The target is a bacterial Ig domain-containing protein from Pseudomonas lalkuanensis, and the sequence used here may be just one domain of it. The binding site spreads over several beta strands and the loops beside them.

Target sequence: MRTTGALGGLLTGIVGILVPSARRYDWGISGTTSRPAGNSIRVEVTSSAGVTPLGTATPAANGTWRVTVSNSSIAPSSNPGATARSAFGTVRTSPVVAQ

The binder is a helical minibinder of 85 residues, starting as: NLNFSDAQLVTIGTLLMAGLFKSYDKAFNFFAKIVKIAKKSPKKRKILTKFIKELIKIRRNSDDYKEAKKKYRKKFKKFKKKFNA

The two are predicted to dock like this:
């Protein structure tokens, strides 16, 4: 069995939504962590301008976290992705599903 | 068949409906509950998926978030009736 970081996956379920309207985009990135207490999740996305900070999240007690940005000027790259970094050093990258 | 995972349904619903619920936290709590219920019922999961697709279409066709919100309220009332039936 691997280390404790494999207990159902740290920073899993990262989901992005892009809803373009007149040069604006809606971003939603979410996931879970097995270590919610004292944690902070930093999220970056791949935008047309490169790797771009989207925001940070404090996980709920049940381990869920999310970063949401509505009507953002951050435009997705052609194959957008998100990277989440926890305060405990875990890094996860996932594709963003463009809608 | 399914275009959206459970996490995607919650995230999309939260993102698009936060204005109607007056907070991201309230919208998240609602959709987290709805998705848990829908996991147990393929019929309810189809109703939820159709509702989420309708919200996306409304957002794409609205330049004004306030106009989208009016349409969301109308669709949300119909969704609740179908989902709870």
């Amino acid at each position: 069995m691997r280390t404790t970081g494999a207990l159902g996956g740290l920073l899993t379920g990262i989901v992005g939504i892009l809803v373009p309207s007149a040069r604006r985009y809606d971003w939603g990135i979410s996931g879970t962590t097995s270590r919610p207490a004292g944690n902070s999740i930093r999220v970056e996305v791949t935008s047309s301008a490169g790797v771009t900070p989207l925001g940070t999240a404090t996980p709920a007690a049940n381990g869920t976290w999310r970063v949401t940005v509505s009507n953002s000027s951050i435009a997705p790259s052609s194959n957008p992705g998100a990277t989440a970094r926890s305060a405990f050093g875990t890094v996860r990258t996932s594709p963003v599903v463009a809608q | 068949n399914l275009n959206f995972s459970d996490a995607q349904l919650v995230t999309i619903g939260t993102l698009l409906m936060a204005g109607l619920f007056k907070s991201y936290d309230k919208a998240f709590n609602f959709f987290a509950k709805i998705v848990k219920i829908a996991k147990k019922s393929p019929k309810k999961r189809k109703i939820l998926t159709k509702f989420i697709k309708e919200l996306i279409k409304i957002r794409r066709n609205s330049d004004d978030y306030k106009e989208a919100k009016k349409k969301y309220r109308k669709k949300f009332k119909k969704f609740k009736k179908k989902f709870n039936a």

In the starting model, the binder's first helix lies against the target's Asp26, Trp27 and Gly28. Its second helix meets the target's Arg66 and Thr68, and its third reaches Asp26, Asn71 and Gln99.

Nothing here was measured in a lab: the structures are computed, and each effect is judged from a prediction of the interface. Each candidate carries one binder mutation and is compared with the working design, the best one found up to that point.

## Tyrosine at 59

What does Arg59Tyr do to a third-helix residue that forms a salt bridge with the target's Asp26 and a hydrogen bond with its Asn71?

The candidate scores far below the working design, and the prediction cannot place it reliably on the target. Tyrosine has no positive charge to pair with aspartate, which probably costs the binder an anchor.

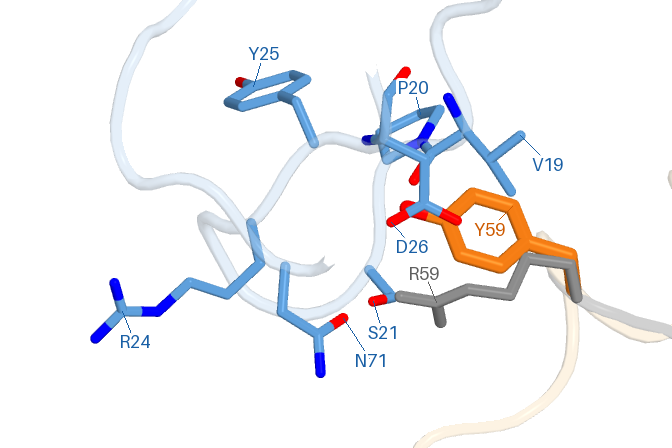
Arg59Tyr overlaid on the earlier pose near the target's Asp26 and Asn71, with the old side chain gray, the new one orange and target residues blue. Each close-up shows one of several predicted models, with close polar atoms joined by dashes; some don't hold up in repeat predictions, and the text doesn't count them.

## Aspartate at 15

The binder's Leu15, in the first helix, rests against the target's Asp26, Trp27 and Thr68. How does Leu15Asp fare?

It is predicted to bind worse, with no dependable binding position. Aspartate offers less nonpolar surface than leucine and would put a negative charge beside Asp26, so both packing and electrostatics may suffer.

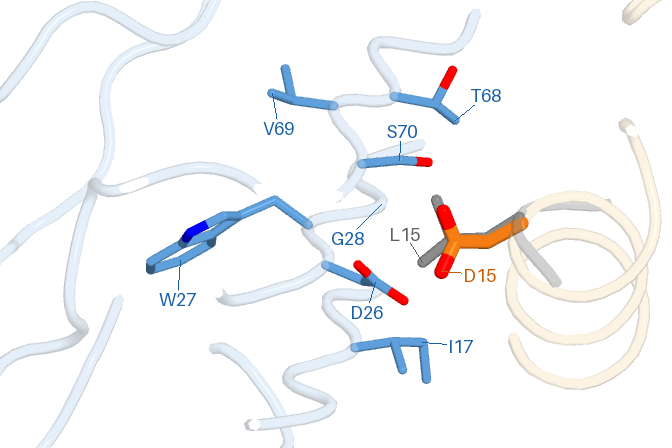
Leu15Asp laid onto the earlier pose, with the target's Asp26, Trp27 and Thr68.

## Lysine at 16

Next door, the binder's Leu16 only grazes the target's Asp26. What follows from Leu16Lys?

Predicted binding is far worse, and the model settles on no clear arrangement. A lysine near an aspartate looks attractive on paper, but leucine's branched, nonpolar shape may matter more here. Its faint contact does not explain so large a loss.

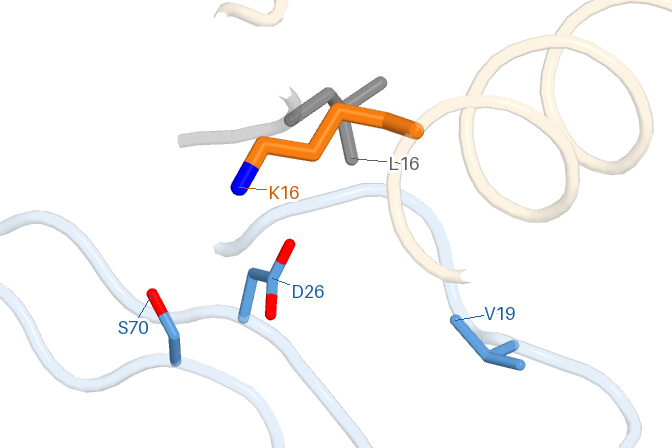
Leu16Lys with the target's Val19, Asp26 and Ser70.

## Asparagine at 8

How does Gln8Asn affect the first helix, where the binder's glutamine just brushes the target's Val97?

This candidate scores far below the working design and cannot be docked with confidence. Asparagine keeps the amide but is shorter and less suited to helices. That could contribute, though the contacts offer no explanation.

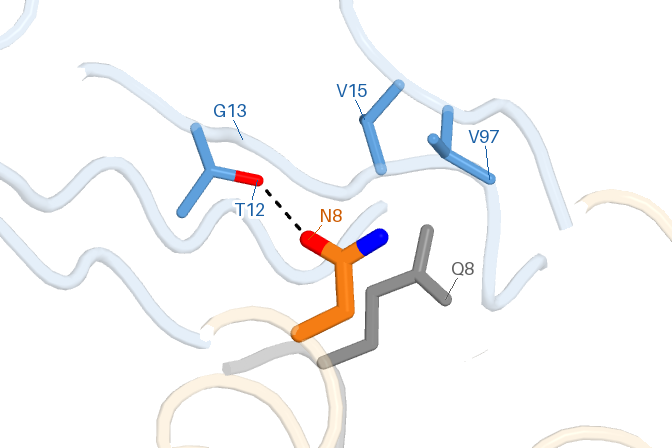
Gln8Asn with the target's Gly13, Val15 and Val97.

## Tryptophan at 15

What happens when Leu15Trp puts a large aromatic ring where the binder's leucine meets the target's Asp26, Trp27 and Thr68?

The candidate is predicted to bind far worse, and its placement is uncertain. Tryptophan is probably too bulky for the space between helix and strands. Together with the aspartate result, this suggests a need for both nonpolar character and the right size.

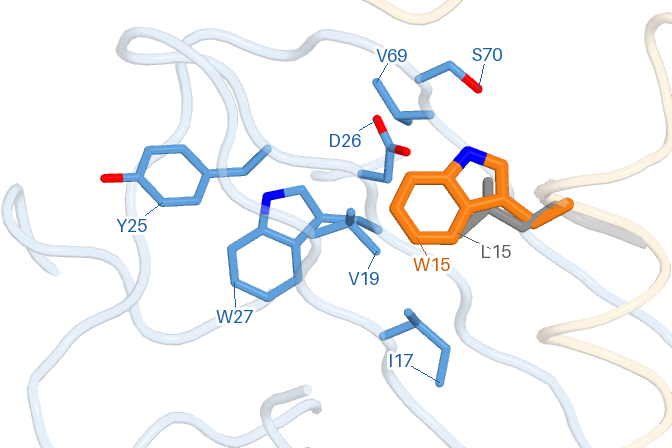
Leu15Trp superimposed on the earlier pose beside the target's Asp26, Trp27 and Ser70.

## Arginine at 7

The binder's Ala7, in the first helix, has no lasting contact with the target. What does Ala7Arg bring?

It scores above the working design and takes its place. Arg7 hydrogen-bonds to the backbone of the target's Gly13 and lies against Gly13 and Val15. Further along the helix, the binder's Thr11 gains contact with the target's Ile17, Leu15 with Gly28, and Leu16 with Val19. The long side chain seems to reach a loop that alanine cannot, helping the whole helix settle.

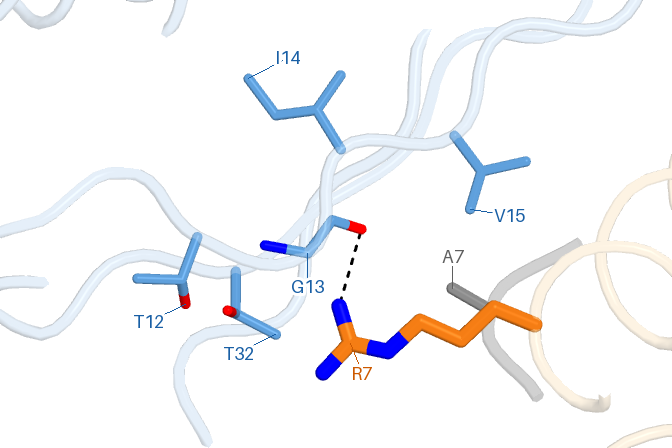
Ala7Arg with the target's Gly13, Ile14 and Val15.

## Tyrosine at 16

With the binder's Leu16 now leaning on the target's Val19, how does Leu16Tyr compare?

The score falls far below that of the working design, and no trustworthy complex emerges. Leucine against valine is a compact hydrophobic pairing, which a broad ring with a polar tip may be unable to reproduce.

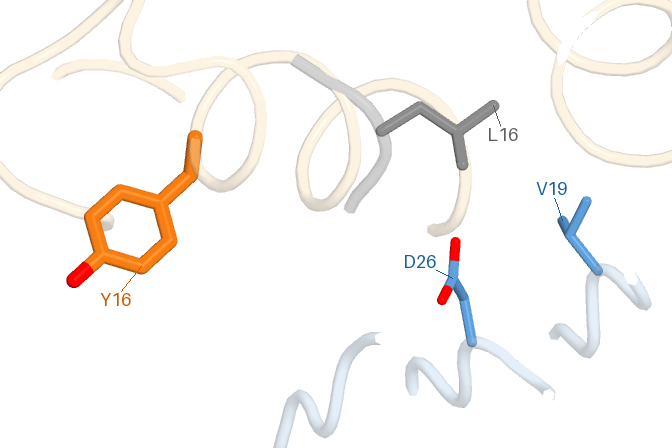
Leu16Tyr laid onto the earlier pose, with the target's Val19 and Asp26.

## Glutamate at 24

In the second helix, the binder's Tyr24 sits against the target's Thr68 and hydrogen-bonds to its Ser70. What is the effect of Tyr24Glu?

The candidate is predicted to bind far better and becomes the working design, carrying Arg7 and Glu24. The glutamate contacts the target's Arg66 and Thr68, making a salt bridge with the first and a hydrogen bond with the second. A slimmer polar side chain appears to suit this spot better than a ring, although this comparison cannot separate the effects of shape, charge and hydrogen bonding.

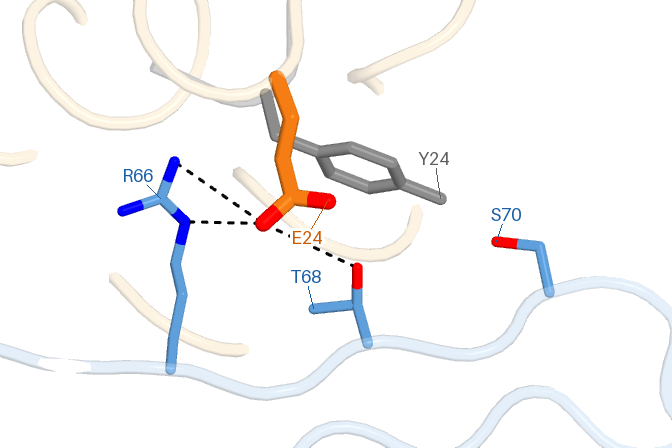
Tyr24Glu with the target's Arg66, Thr68 and Ser70.

## Glycine at 15

The binder's Leu15 now covers the target's Asp26, Trp27, Gly28 and Thr68. What comes of removing its side chain with Leu15Gly?

Predicted binding becomes far worse, with no convincing position for the binder. Glycine would leave a gap in the interface and can loosen a helix. As with aspartate and tryptophan, the likely problem is the loss of leucine's close fit.

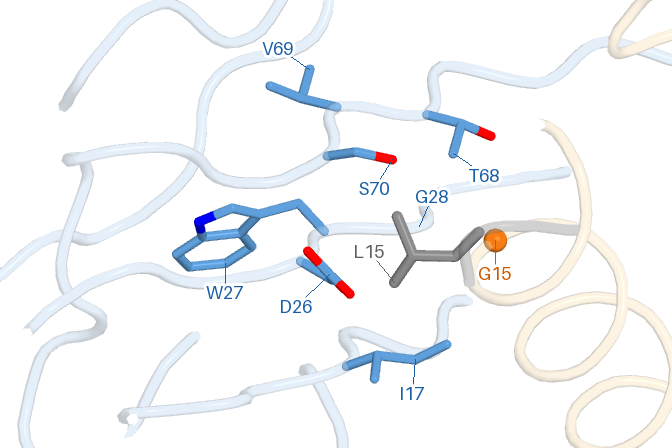
Leu15Gly with the target's Asp26, Trp27, Gly28 and Thr68.

## Glutamate at 75

What does the charge reversal Lys75Glu do in the binder's fourth helix, where the lysine makes no regular contact with the target?

It scores about level with the working design, so Lys75 stays. The glutamate finds no steady partner on the target either, which presumably explains why the charge matters so little.

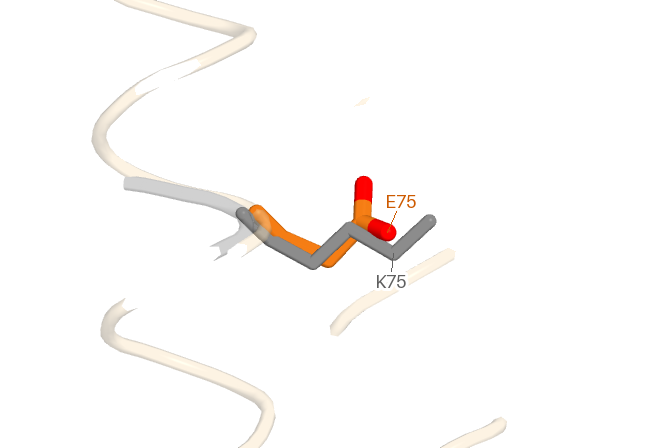
Lys75Glu, with no target residue near enough to be drawn.

## Threonine at 62

The binder's Ser62, in the loop after the third helix, lightly touches the target's Ser21 and Ala22. How does Ser62Thr turn out?

This candidate scores above the working design, and Thr62 is carried forward with Arg7 and Glu24. The threonine itself only skims Ser21. The new contacts lie elsewhere: the binder's Asp63 meets the target's Ala22, Tyr65 meets Ser70, and Leu16 meets Asp26. Threonine's branched side chain may restrict the loop in a way that positions its neighbors better.

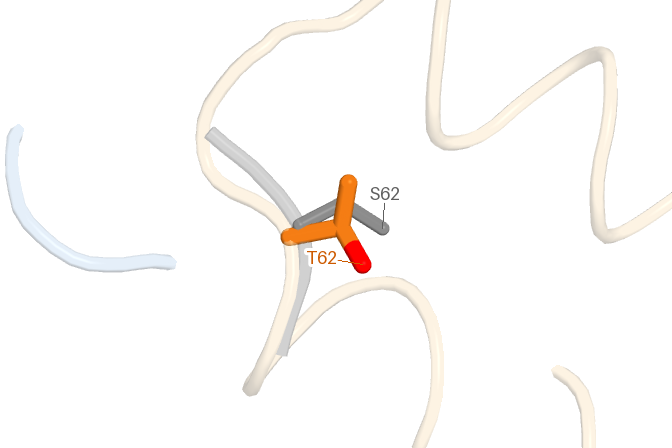
Ser62Thr, with no target residue within drawing range.

## Methionine at 16

Where the binder's Leu16 presses on the target's Val19 and Asp26, what does Leu16Met change?

The candidate is predicted to bind far worse, and the model cannot say with confidence where it sits. Methionine is nonpolar and close to leucine in size, but unbranched and more flexible. With lysine and tyrosine also scoring poorly, leucine's particular shape seems important, either against the target or within the binder's own fold.

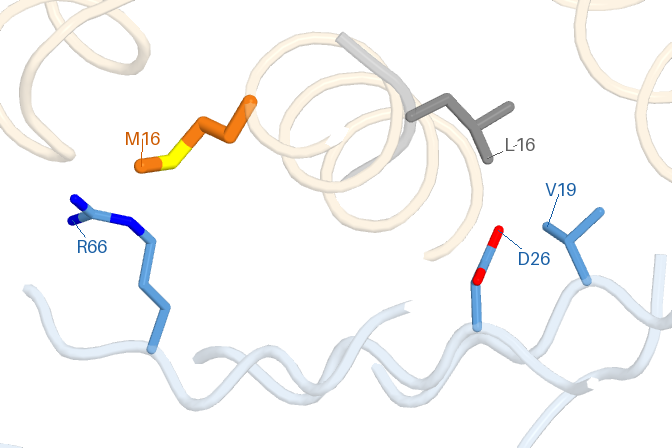
Leu16Met overlaid on the earlier pose, with the target's Val19, Asp26 and Arg66.

## Glutamine at 24

The binder's Glu24 has a salt bridge to the target's Arg66 and a hydrogen bond to its Thr68. What happens when Glu24Gln removes the charge?

Predicted binding is essentially unchanged, and the working design keeps Glu24. Glutamine loses the Arg66 interactions but still contacts and hydrogen-bonds to Thr68. The salt bridge therefore looks dispensable. The gain over tyrosine more likely comes from what glutamate and glutamine share: their size and the bond to Thr68.

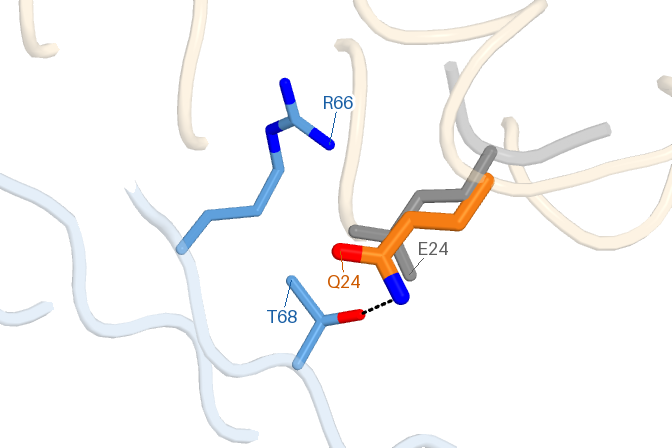
Glu24Gln with the target's Arg66 and Thr68.

## Valine at 12

In the first helix, the binder's Ile12 lies against the target's Ile17 and Gln99. How does Ile12Val compare?

The two score about the same, and Ile12 is retained. Valine no longer reaches Gln99 but keeps the contact with Ile17, suggesting that this hydrophobic pairing is the more useful one.

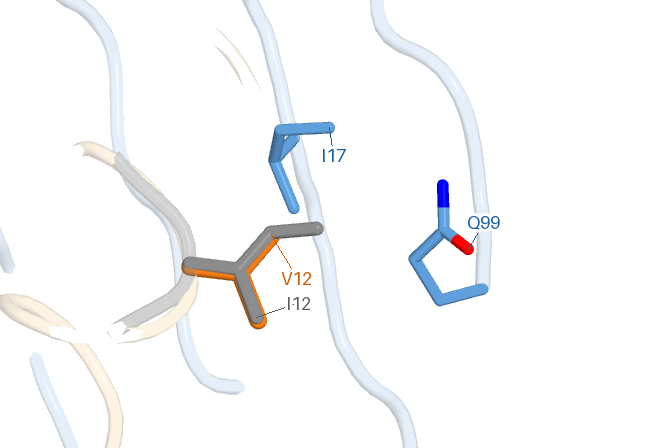
Ile12Val with the target's Ile17 and Gln99.

## Glutamine at 12

What if Ile12Gln puts a polar side chain in that same spot, next to the target's Ile17 and Gln99?

It scores below the working design. Like valine, glutamine touches Ile17 and misses Gln99. Here, though, the binder's Phe4 also loses the target's Gln99, and Leu16 loses Asp26. An amide is probably a poorer partner for Ile17 and may shift the helix.

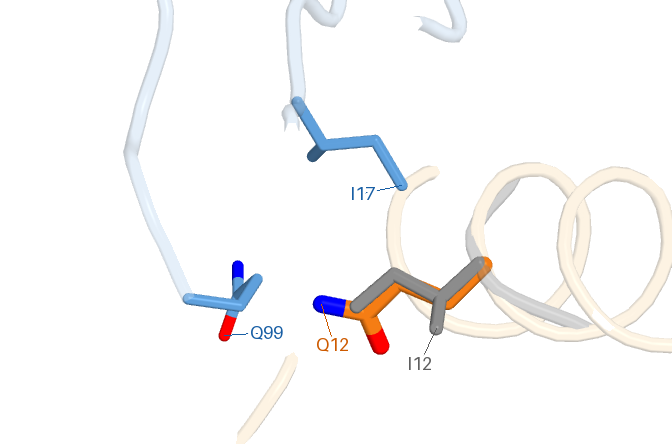
Ile12Gln beside the target's Ile17 and Gln99.

## Tyrosine at 59 revisited

The binder's Arg59 now lies against the target's Val19 and Asp26, while keeping its salt bridge to Asp26 and hydrogen bond to Asn71. How does Arg59Tyr fare with Arg7, Glu24 and Thr62 present?

Once more it scores far below the working design, without a reliable placement. The gains elsewhere apparently cannot make up for losing this arginine.

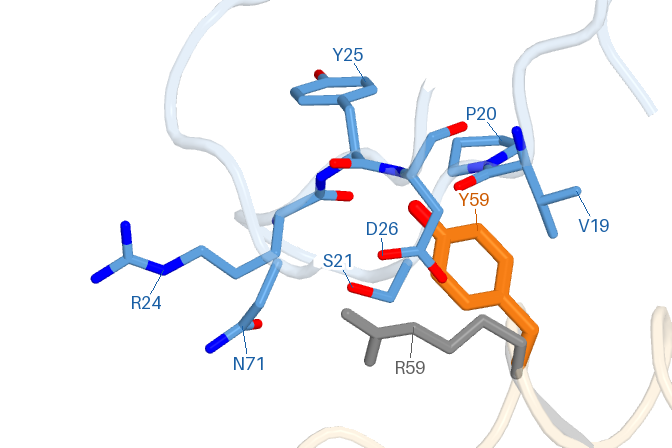
Arg59Tyr laid onto the earlier pose, with the target's Val19, Asp26 and Asn71.

## Glutamine at 59

What does Arg59Gln, a flexible and polar replacement, do where the binder's arginine engages the target's Val19, Asp26 and Asn71?

The candidate is predicted to bind far worse, and its position on the target is unresolved. Glutamine can form hydrogen bonds, but it is shorter than arginine and, like tyrosine, uncharged. Both results suggest a need for a long, positive side chain that reaches Asp26.

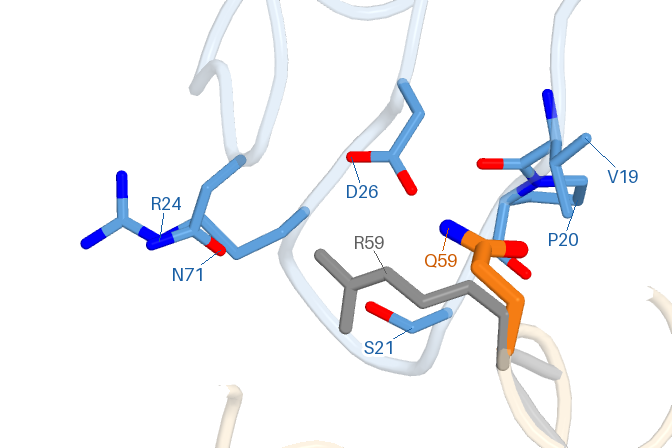
Arg59Gln superimposed on the earlier pose near the target's Val19, Asp26 and Asn71.

## What this target wants

The best design combines Ala7Arg, Tyr24Glu and Ser62Thr. It scores far above the starting design, and its interface is predicted with confidence.

Final sequence: NLNFSDRQLVTIGTLLMAGLFKSEDKAFNFFAKIVKIAKKSPKKRKILTKFIKELIKIRRNTDDYKEAKKKYRKKFKKFKKKFNA

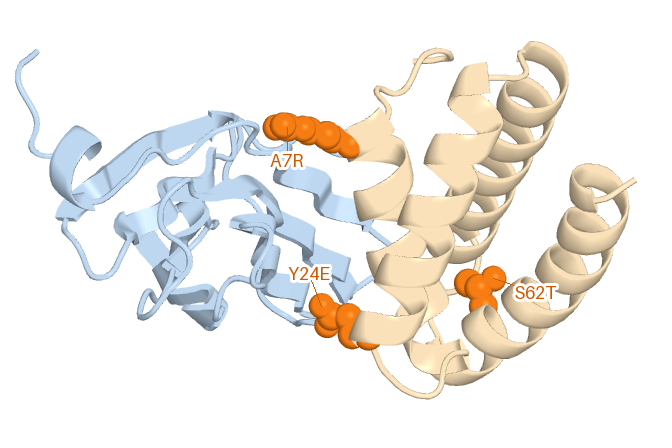
The whole final complex, with the target pale blue, the binder pale orange and the side chains that differ from the start as orange spheres.

The predictions favor a closely fitted first helix. They prefer leucine at binder position 15, over the target's Asp26 to Gly28 and Thr68, and leucine at 16, against Val19 and Asp26. Position 12 suits a branched nonpolar residue, isoleucine or valine, facing the target's Ile17. Arginine at 7 extends the interface to the target's Gly13 backbone, and glutamine is preferred to asparagine at 8 for reasons that remain unclear.

Elsewhere, they favor arginine at binder position 59 to engage the target's Asp26 and Asn71, glutamate or glutamine at 24 to bond with Thr68, and threonine at 62. In the final model, the binder's neighboring Asp63 hydrogen-bonds to the target's Ser21 and the backbone of Ala22 to Arg24, though no candidate tests its contribution.

The predictions disfavor uncharged replacements at 59, tyrosine at 24, a polar amide at 12, and changes in size, shape or charge at 15 and 16. They are indifferent to reversing the charge at 75, which lies away from the target.